# Substitutions in a nanobody designed against a YbaB/EbfC family protein

The target is a bacterial DNA-binding protein of the YbaB/EbfC family.

Target sequence: MKMFGNLKQIMEAKAKIDKMQKELKNTRIEESGMDGKIKVIVNGTGEVIDIKLSEEIFKVQDIKKIEKTIVNLINSAQKKAQQQSLQKMQELLKDLPPEVRKQLGI

Starting nanobody, numbered sequentially along the chain: EVQLVESGGGVVQPGGSLRLSCVASRIGFGYLIMAWYRQTPGNQRDWLATIIPGMPDNYADSVKGRFTVSRDNAKNTVYLQMNSLRPEDTALYYCRDAFYDYWGQGTLVTVSS

Co-folded model of the target and the binder:
Amino acid sequence: MKMFGNLKQIMEAKAKIDKMQKELKNTRIEESGMDGKIKVIVNGTGEVIDIKLSEEIFKVQDIKKIEKTIVNLINSAQKKAQQQSLQKMQELLKDLPPEVRKQLGI
Amino acid sequence: EVQLVESGGGVVQPGGSLRLSCVASRIGFGYLIMAWYRQTPGNQRDWLATIIPGMPDNYADSVKGRFTVSRDNAKNTVYLQMNSLRPEDTALYYCRDAFYDYWGQGTLVTVSS
Repeated sequence: MKMFGNLKQIMEAKAKIDKMQKELKNTRIEESGMDGKIKVIVNGTGEVIDIKLSEEIFKVQDIKKIEKTIVNLINSAQKKAQQQSLQKMQELLKDLPPEVRKQLGI
Repeated sequence: EVQLVESGGGVVQPGGSLRLSCVASRIGFGYLIMAWYRQTPGNQRDWLATIIPGMPDNYADSVKGRFTVSRDNAKNTVYLQMNSLRPEDTALYYCRDAFYDYWGQGTLVTVSS
């Protein structure tokens, strides 16, 4: 009965998944635009954490350009977060036995 | 936080087909490992299929060749195409975000002869 033989592997895989979840939430990915006047920060899950504008942004007299830049920076940061998280997940999963993956539903 | 809503369940004859949908509210801010499960009364939820971007889809032996999982990122939706349905496929079907362990409320599939 493989269930008892796999218990240690299941617990280790769950611990690695939990660790990865914490790492993703604590990771910060920053994109900047307009020569550093606009910065967007997301975490590893793609959640937007902060948007920072320098006071020099008031020299930019085109509010539509500012808005468009923010949208582009958010999209770019979220894409990087997705690529990073996918890479980490693939590395975690490549060595898991099929029975362990089945038990975790991954 | 992610909300998952399943739909597409119904009553179908043996040998028939159904396509289930699972709409996620916030797929676009990260990655999602999406899975389908089913449950009959008095039993634990059974894993059926998992879809992970960039990796081969994975299926339980009981549904391999009959069920196909897919996703449409533009619609934030994951699908379960169920073909050659059998009475033993009668169950409440759930989608799950397997990474964050979020579950939908389920959609009922009844295969009656």

All structures and effects on binding described here come from a prediction model, and none from experiment.

1. The first variant carries Y100->A in the binder's CDR3, where the tyrosine rests against target T45. Computed binding goes down, and the starting design remains the running best. The variant cannot be placed on the target with confidence, so there are no new contacts to read. The ring probably helps seat CDR3, and a methyl group is too small to do that job.

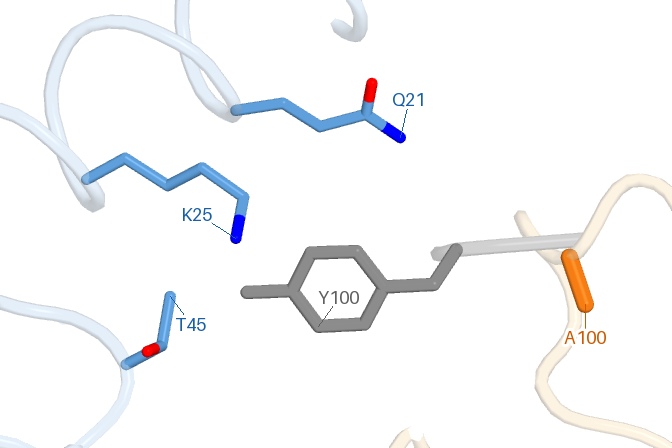
Y100->A with the variant laid onto the earlier pose, showing the old side chain in gray, the new in orange, and target Q21, K25 and T45 in blue. The close-ups each come from a single predicted structure, whose polar contacts are dashed; the text follows the consensus of the predictions, so the two can differ.

2. L32->Q replaces a CDR1 leucine that has no consistent contact with the target. This variant is expected to be a stronger binder and becomes the running best, so Q32 is carried forward. The glutamine only grazes target Q82. An amide may suit that polar neighborhood better than a hydrocarbon, but so light a contact does not really explain the gain.

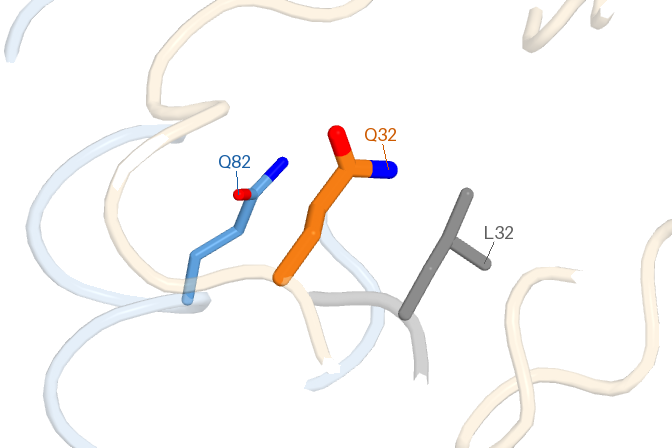
L32->Q beside target Q82.

3. In CDR3, D101->N removes the charge from an aspartate that does not steadily engage the target. Computed binding is essentially unchanged, and the running best keeps D101. The asparagine finds no lasting partner either, although binder Y31 gains a hydrogen bond to target Q83. The charge at this position seems to matter little.

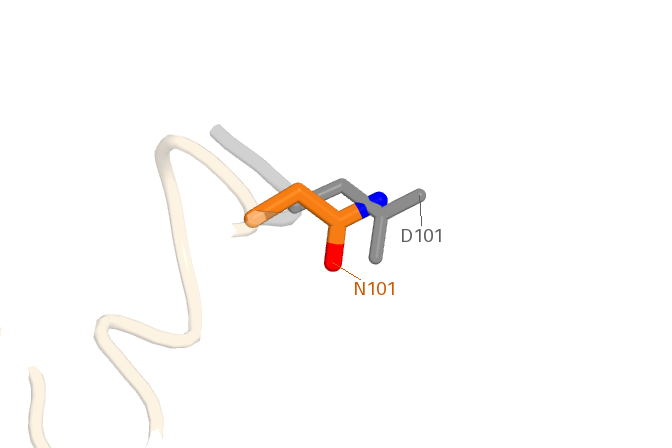
D101->N, with no target residue near enough to draw.

4. F29->V puts a smaller, branched side chain in place of a CDR1 phenylalanine that just brushes target Q82. The result is a weaker predicted binder, and F29 stays. Valine has no stable contact with the target, and its neighbors lose their hold: binder R26 leaves target Q82, while binder I27 loses both its packing against target N75 and its backbone hydrogen bond to Q82. The ring likely supports the shape of the loop, positioning other residues to make the contacts.

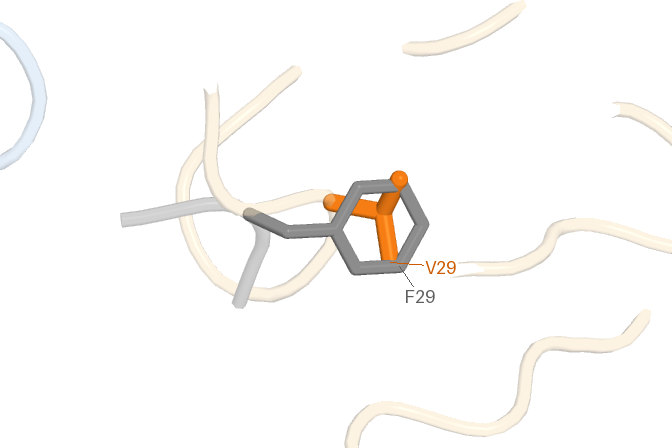
F29->V with the old binder laid onto the new pose and no target residue within drawing range.

5. G54->F adds an aromatic ring to CDR2, at a glycine in faint contact with target Q90. Computed binding falls, so the running best stands. The nanobody adopts a different pose, with F54 against target M20, L24, T45 and S85, the patch that CDR3 otherwise occupies. The added ring may compete for that surface and draw the binder into a less favorable arrangement.

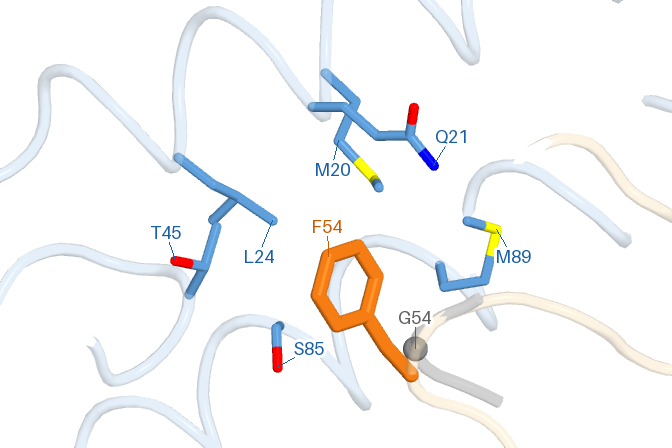
G54->F with the old binder laid onto the new pose, among target M20, Q21, L24, T45, S85 and M89.

6. A98->D introduces a carboxylate into CDR3, where the alanine lightly touches target Q21. There is no appreciable change in computed binding, and the substitution is not kept. The aspartate makes glancing contact with target I106. Elsewhere, binder Y31 gains a hydrogen bond to target Q83, and binder K64 no longer sits near the like charge of target K102. Both changes look helpful, but they yield no net predicted benefit.

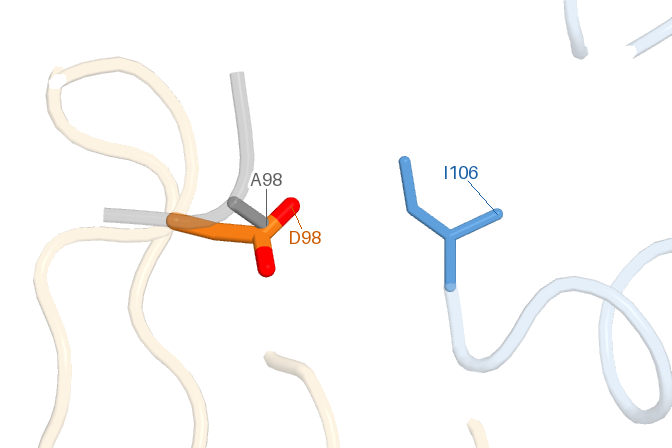
A98->D beside target I106.

7. The CDR2 substitution I52->N swaps in a polar residue for an isoleucine that skims target L86, L93, R101 and I106. This variant is expected to bind more weakly than the running best and is set aside. N52 hydrogen-bonds to target Q90, and the surrounding contacts rearrange. Binder M55 moves from target Q90 to R101, and binder R96 gains a hydrogen bond to the target backbone at L104, but binder W47 and N58 lose theirs at G105 and I106. A compact nonpolar side chain probably fits this largely hydrophobic spot with less disturbance.

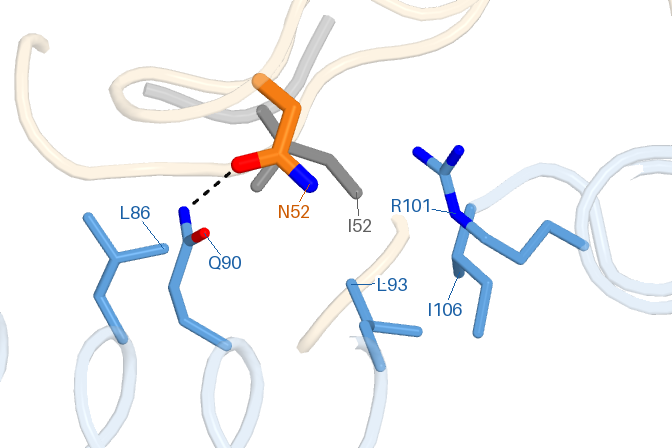
I52->N among target L86, Q90, L93, R101 and I106.

8. This variant combines Y31->L in CDR1 with I52->Y in CDR2. Binder Y31 lies along a target helix against K79, Q82, Q83 and L86, while I52 sits loosely by target L86, L93, R101 and I106. Computed binding drops sharply, and neither substitution is kept. Y52 packs against target L93, R101 and I106, with hydrogen bonds to R101 and the I106 backbone. L31, however, has no persistent contact, and binder R26 and I27 lose their interactions with target Q82, with I27 also leaving N75. The loss of the CDR1 grip is the likelier cause, though the effects of the two substitutions cannot be separated.

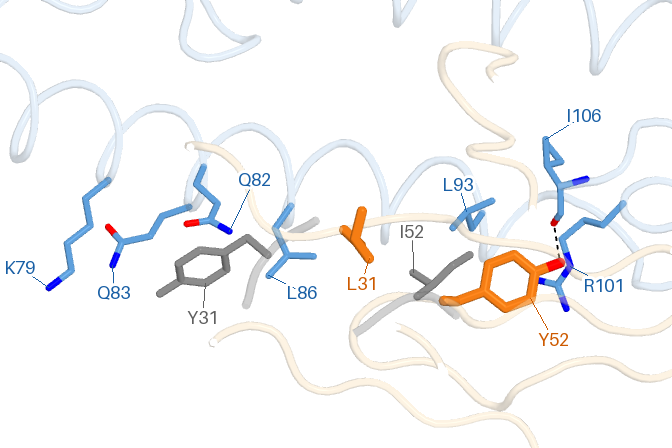
Y31->L and I52->Y with target K79, Q82, Q83, L86, L93, R101 and I106.

9. Y100->Q exchanges the CDR3 tyrosine for a flexible amide. In the running best, this tyrosine leans on target T45 and hydrogen-bonds to S85. The variant is predicted to be a weaker binder, so Y100 is retained. Glutamine only brushes target Q21, and the pose shifts: binder I33 and F99 reach target I106 and I17, respectively, while CDR1 loses contacts at target N75 and Q82. Together with the alanine result, this suggests that the position needs the broad ring, and that a polar group alone is not enough.

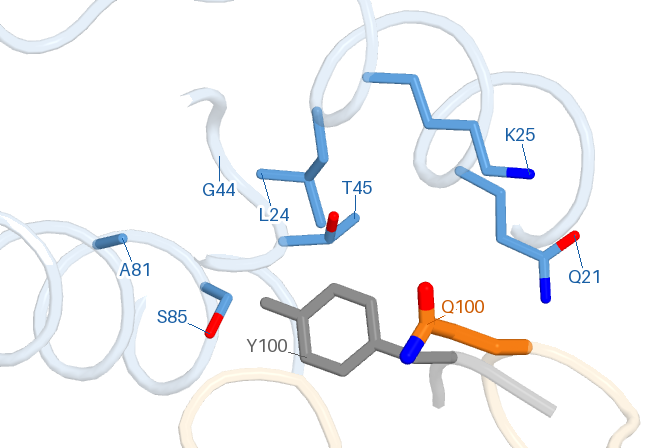
Y100->Q with nearby target residues including Q21, L24, T45 and S85.

10. F99->M alters the CDR3 residue nestled among target M20, Q21, L24, S85 and M89, with its backbone hydrogen-bonded to Q21. Computed binding goes up, and M99 joins Q32 in the running best. Methionine preserves that hydrogen bond and the packing against M20, L24, S85 and M89. Binder Y100 now also reaches target L24 and binder I52 settles against target I106, although binder R26 leaves target Q82. A flexible side chain plausibly fills the same hydrophobic patch while letting other residues sit closer.

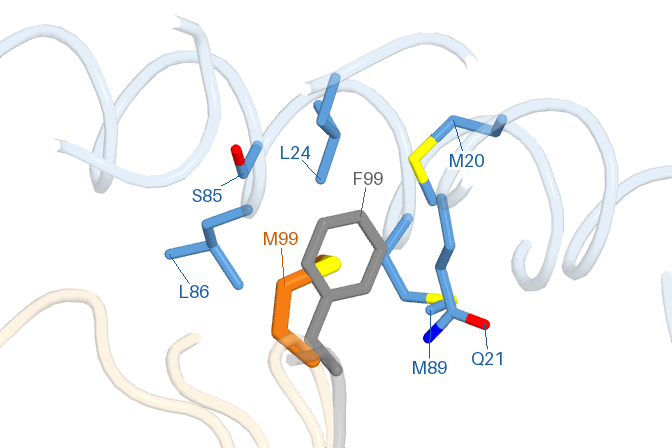
F99->M among target M20, Q21, L24, S85, L86 and M89.

11. P53->K replaces a CDR2 proline that lies against target L86 and hydrogen-bonds through its backbone to target Q90. Predicted binding weakens, and the proline stays. Lysine preserves both interactions, and the differences appear in CDR1. Binder R26 picks up target T45 and G46, and the backbone hydrogen bond to target Q82 passes from binder I27 to G28, while I27 and Y31 lose their packing against target N75 and K79, respectively. The local contacts do not explain the decline, though proline's rigidity may help maintain the pose.

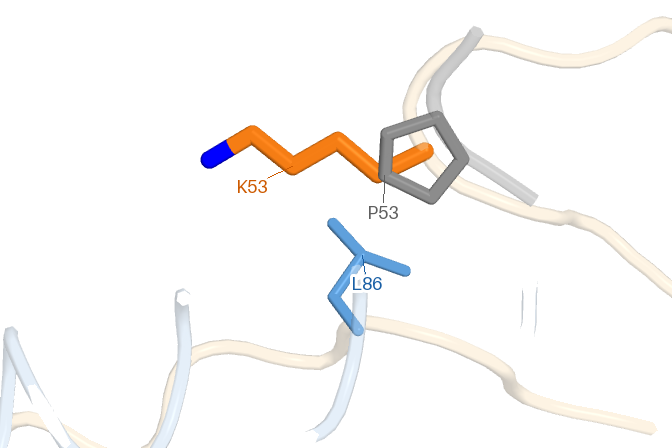
P53->K beside target L86.

12. A98->K places a long, positively charged side chain on the CDR3 alanine, whose backbone now hydrogen-bonds to target Q21. Computed binding holds about level, leaving the running best as it is. Lysine retains that bond and adds one to the backbone of target G105. The cost of ordering and desolvating a lysine may cancel the benefit, and with aspartate also neutral, the position seems indifferent to charge.

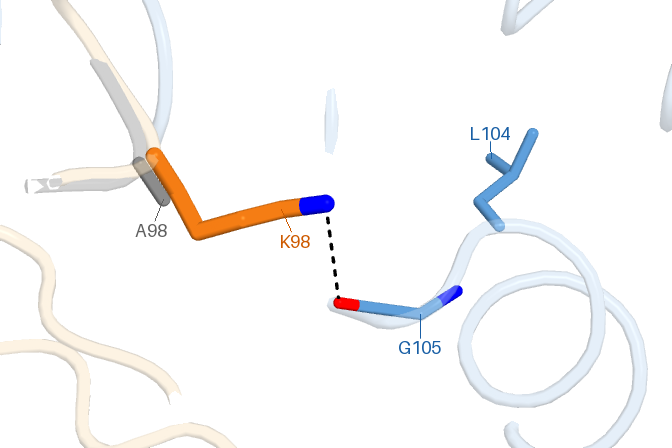
A98->K near target L104 and G105.

13. I27->V shortens a CDR1 isoleucine that contacts target N75, Q78 and K79 and makes a backbone hydrogen bond to target Q82. The variant is expected to bind about as well as the running best, which keeps I27. Valine gives up Q78 but holds the rest, and binder R26 gains a hydrogen bond to the backbone of target T45. A slightly smaller branched side chain appears sufficient here.

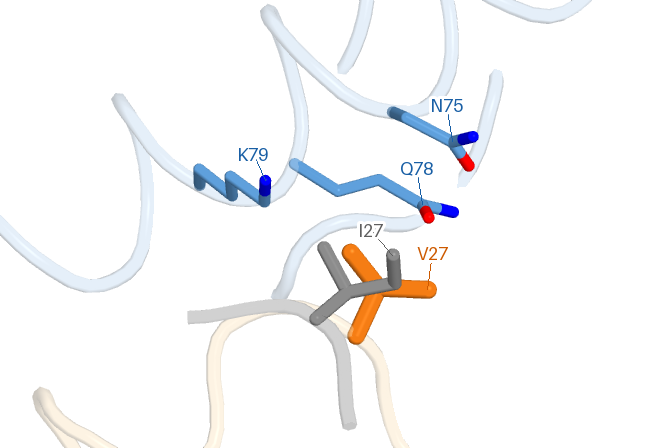
I27->V with target N75, Q78 and K79.

14. G54->H in CDR2 comes together with Y100->R in CDR3. The glycine grazes target Q90, while the tyrosine sits against target L24, T45 and S85, hydrogen-bonding to S85 and the G44 backbone. Computed binding goes down, and both substitutions are dropped. Histidine still only grazes Q90. Arginine contacts target T45 and bonds to its backbone but lacks the tyrosine's other interactions, and binder M99 loses target L24. Removal of the ring would fit the earlier results at position 100, but histidine may contribute, since the other replacement of G54 also lowers computed binding.

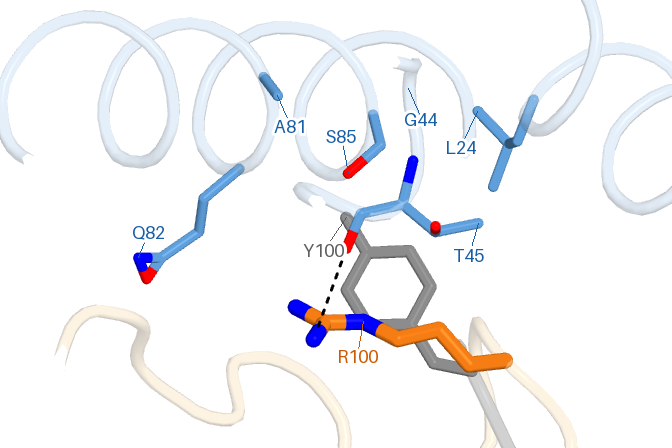
Y100->R with target L24, G44, T45, A81, Q82 and S85.

15. N58->D turns an amide into a carboxylate at a CDR2 position that rests on target I106. A weaker binder is predicted, so N58 remains. The aspartate makes only marginal contact with target K102, without a salt bridge. Binder W47 and T50 lose their hydrogen bonds to the backbone of target G105, while binder Y37 gains one. The charge is probably a poor neighbor for I106 and unsettles this end of the target.

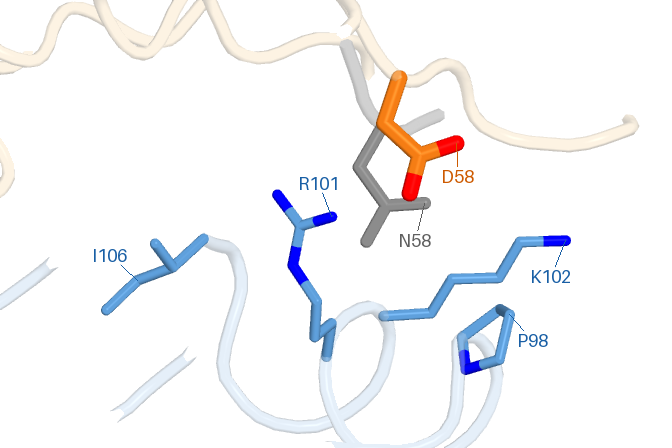
N58->D near target P98, R101, K102 and I106.

16. F29->P puts a proline into CDR1, replacing the phenylalanine that lightly touches target Q82. Computed binding declines, and the running best is unchanged. Proline forms no steady contact, and binder I27 comes away from target N75, as it does in the F29->V variant. That shared loss supports the idea that F29 shapes the loop, although proline may also strain the backbone.

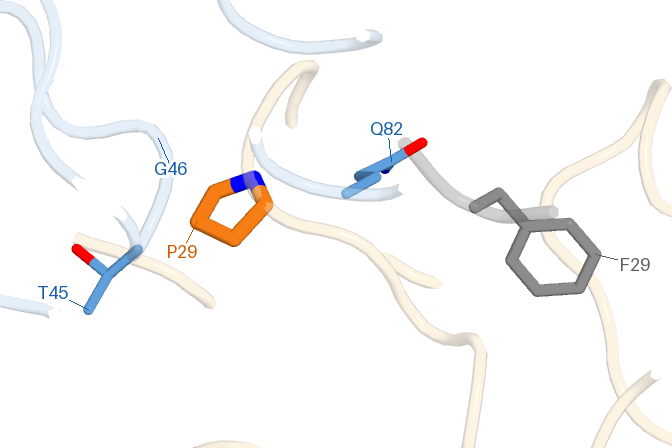
F29->P with the old binder laid onto the new pose, near target T45, G46 and Q82.

17. This variant pairs G30->E in CDR1 with A98->P in CDR3. The glycine has no regular partner on the target, and the alanine's backbone hydrogen-bonds to target Q21. Computed binding rises, and both substitutions enter the running best. E30 forms a salt bridge with target K79 and P98 preserves the bond to Q21, while binder Y100 loses its hydrogen bond to the backbone of target G44. The charge pair could account for the gain, as could a stiffer CDR3, but neither substitution is tested alone.

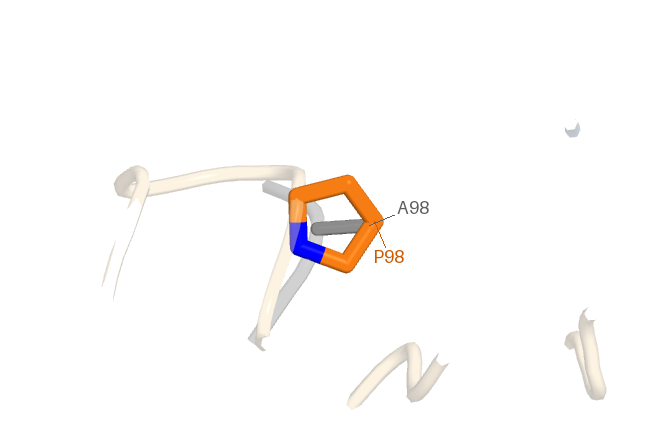
A98->P, with no target residue close enough to show.

18. G28->A adds a methyl group to a CDR1 glycine in slight contact with target K79 and Q82. Computed binding stays much the same, and the running best keeps its glycine. Alanine fits against K79 and makes a backbone hydrogen bond to Q82. There seems to be room for a small side chain, but the closer contact brings no predicted advantage.

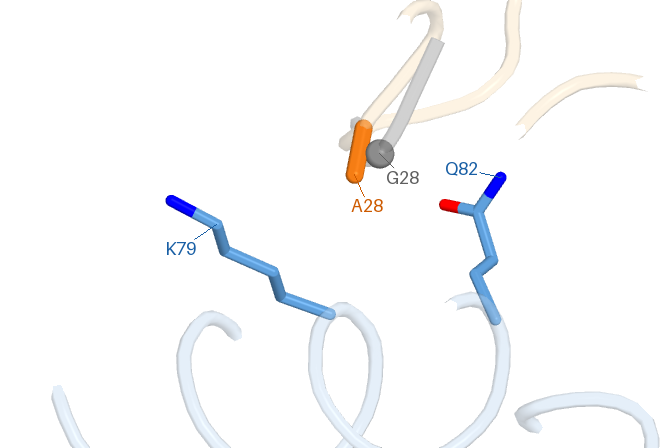
G28->A beside target K79 and Q82.

The best design overall is variant 17, which carries L32->Q, G30->E, A98->P and F99->M. It is expected to be a much stronger binder than the starting nanobody, and its interface is predicted with confidence.

Final sequence: EVQLVESGGGVVQPGGSLRLSCVASRIGFEYQIMAWYRQTPGNQRDWLATIIPGMPDNYADSVKGRFTVSRDNAKNTVYLQMNSLRPEDTALYYCRDPMYDYWGQGTLVTVSS

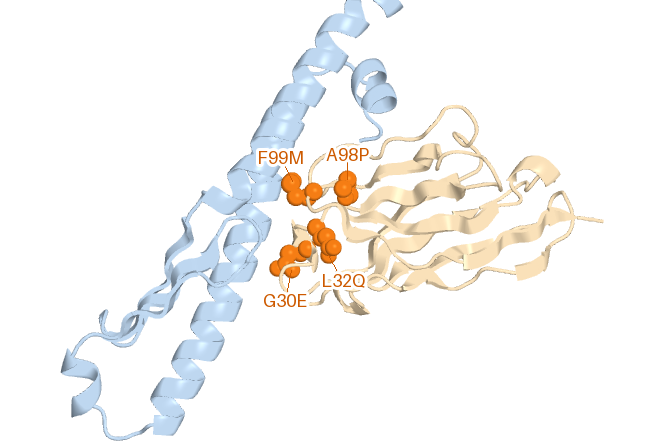
The whole final complex, with the target in pale blue, the binder in pale orange, and the side chains that differ from the start as orange spheres.

The predictions favor a binder whose CDR3 covers the hydrophobic patch around target M20, L24 and M89. Methionine serves better than phenylalanine at binder position 99, and tyrosine is preferred at 100, where it lies against target L24 and T45 and hydrogen-bonds to S85. The binder's backbone at 98 and 99 engages target Q21, which leaves latitude in the side chain at 98.

Along the target helix from N75 to L86, the favored CDR1 has a branched hydrophobic residue at 27, phenylalanine at 29, tyrosine at 31 and glutamine at 32. Glutamate at 30 complements target K79, although the evidence for both E30 and Y31 comes from paired substitutions. In CDR2, the predictions favor keeping I52, P53, G54 and a neutral N58, with M55 covering target Q90 and L93. Binder W47 and T50 hold the target backbone at G105, and binder D61 pairs with target K102.

The changes to avoid are removing the binder's rings at 29, 100 and probably 31, adding bulk at 54, and introducing asparagine at 52, lysine at 53 or a negative charge at 58. Several of these create new contacts while displacing established ones, so the predictions favor side chains that fit their own site and leave the neighboring loops seated.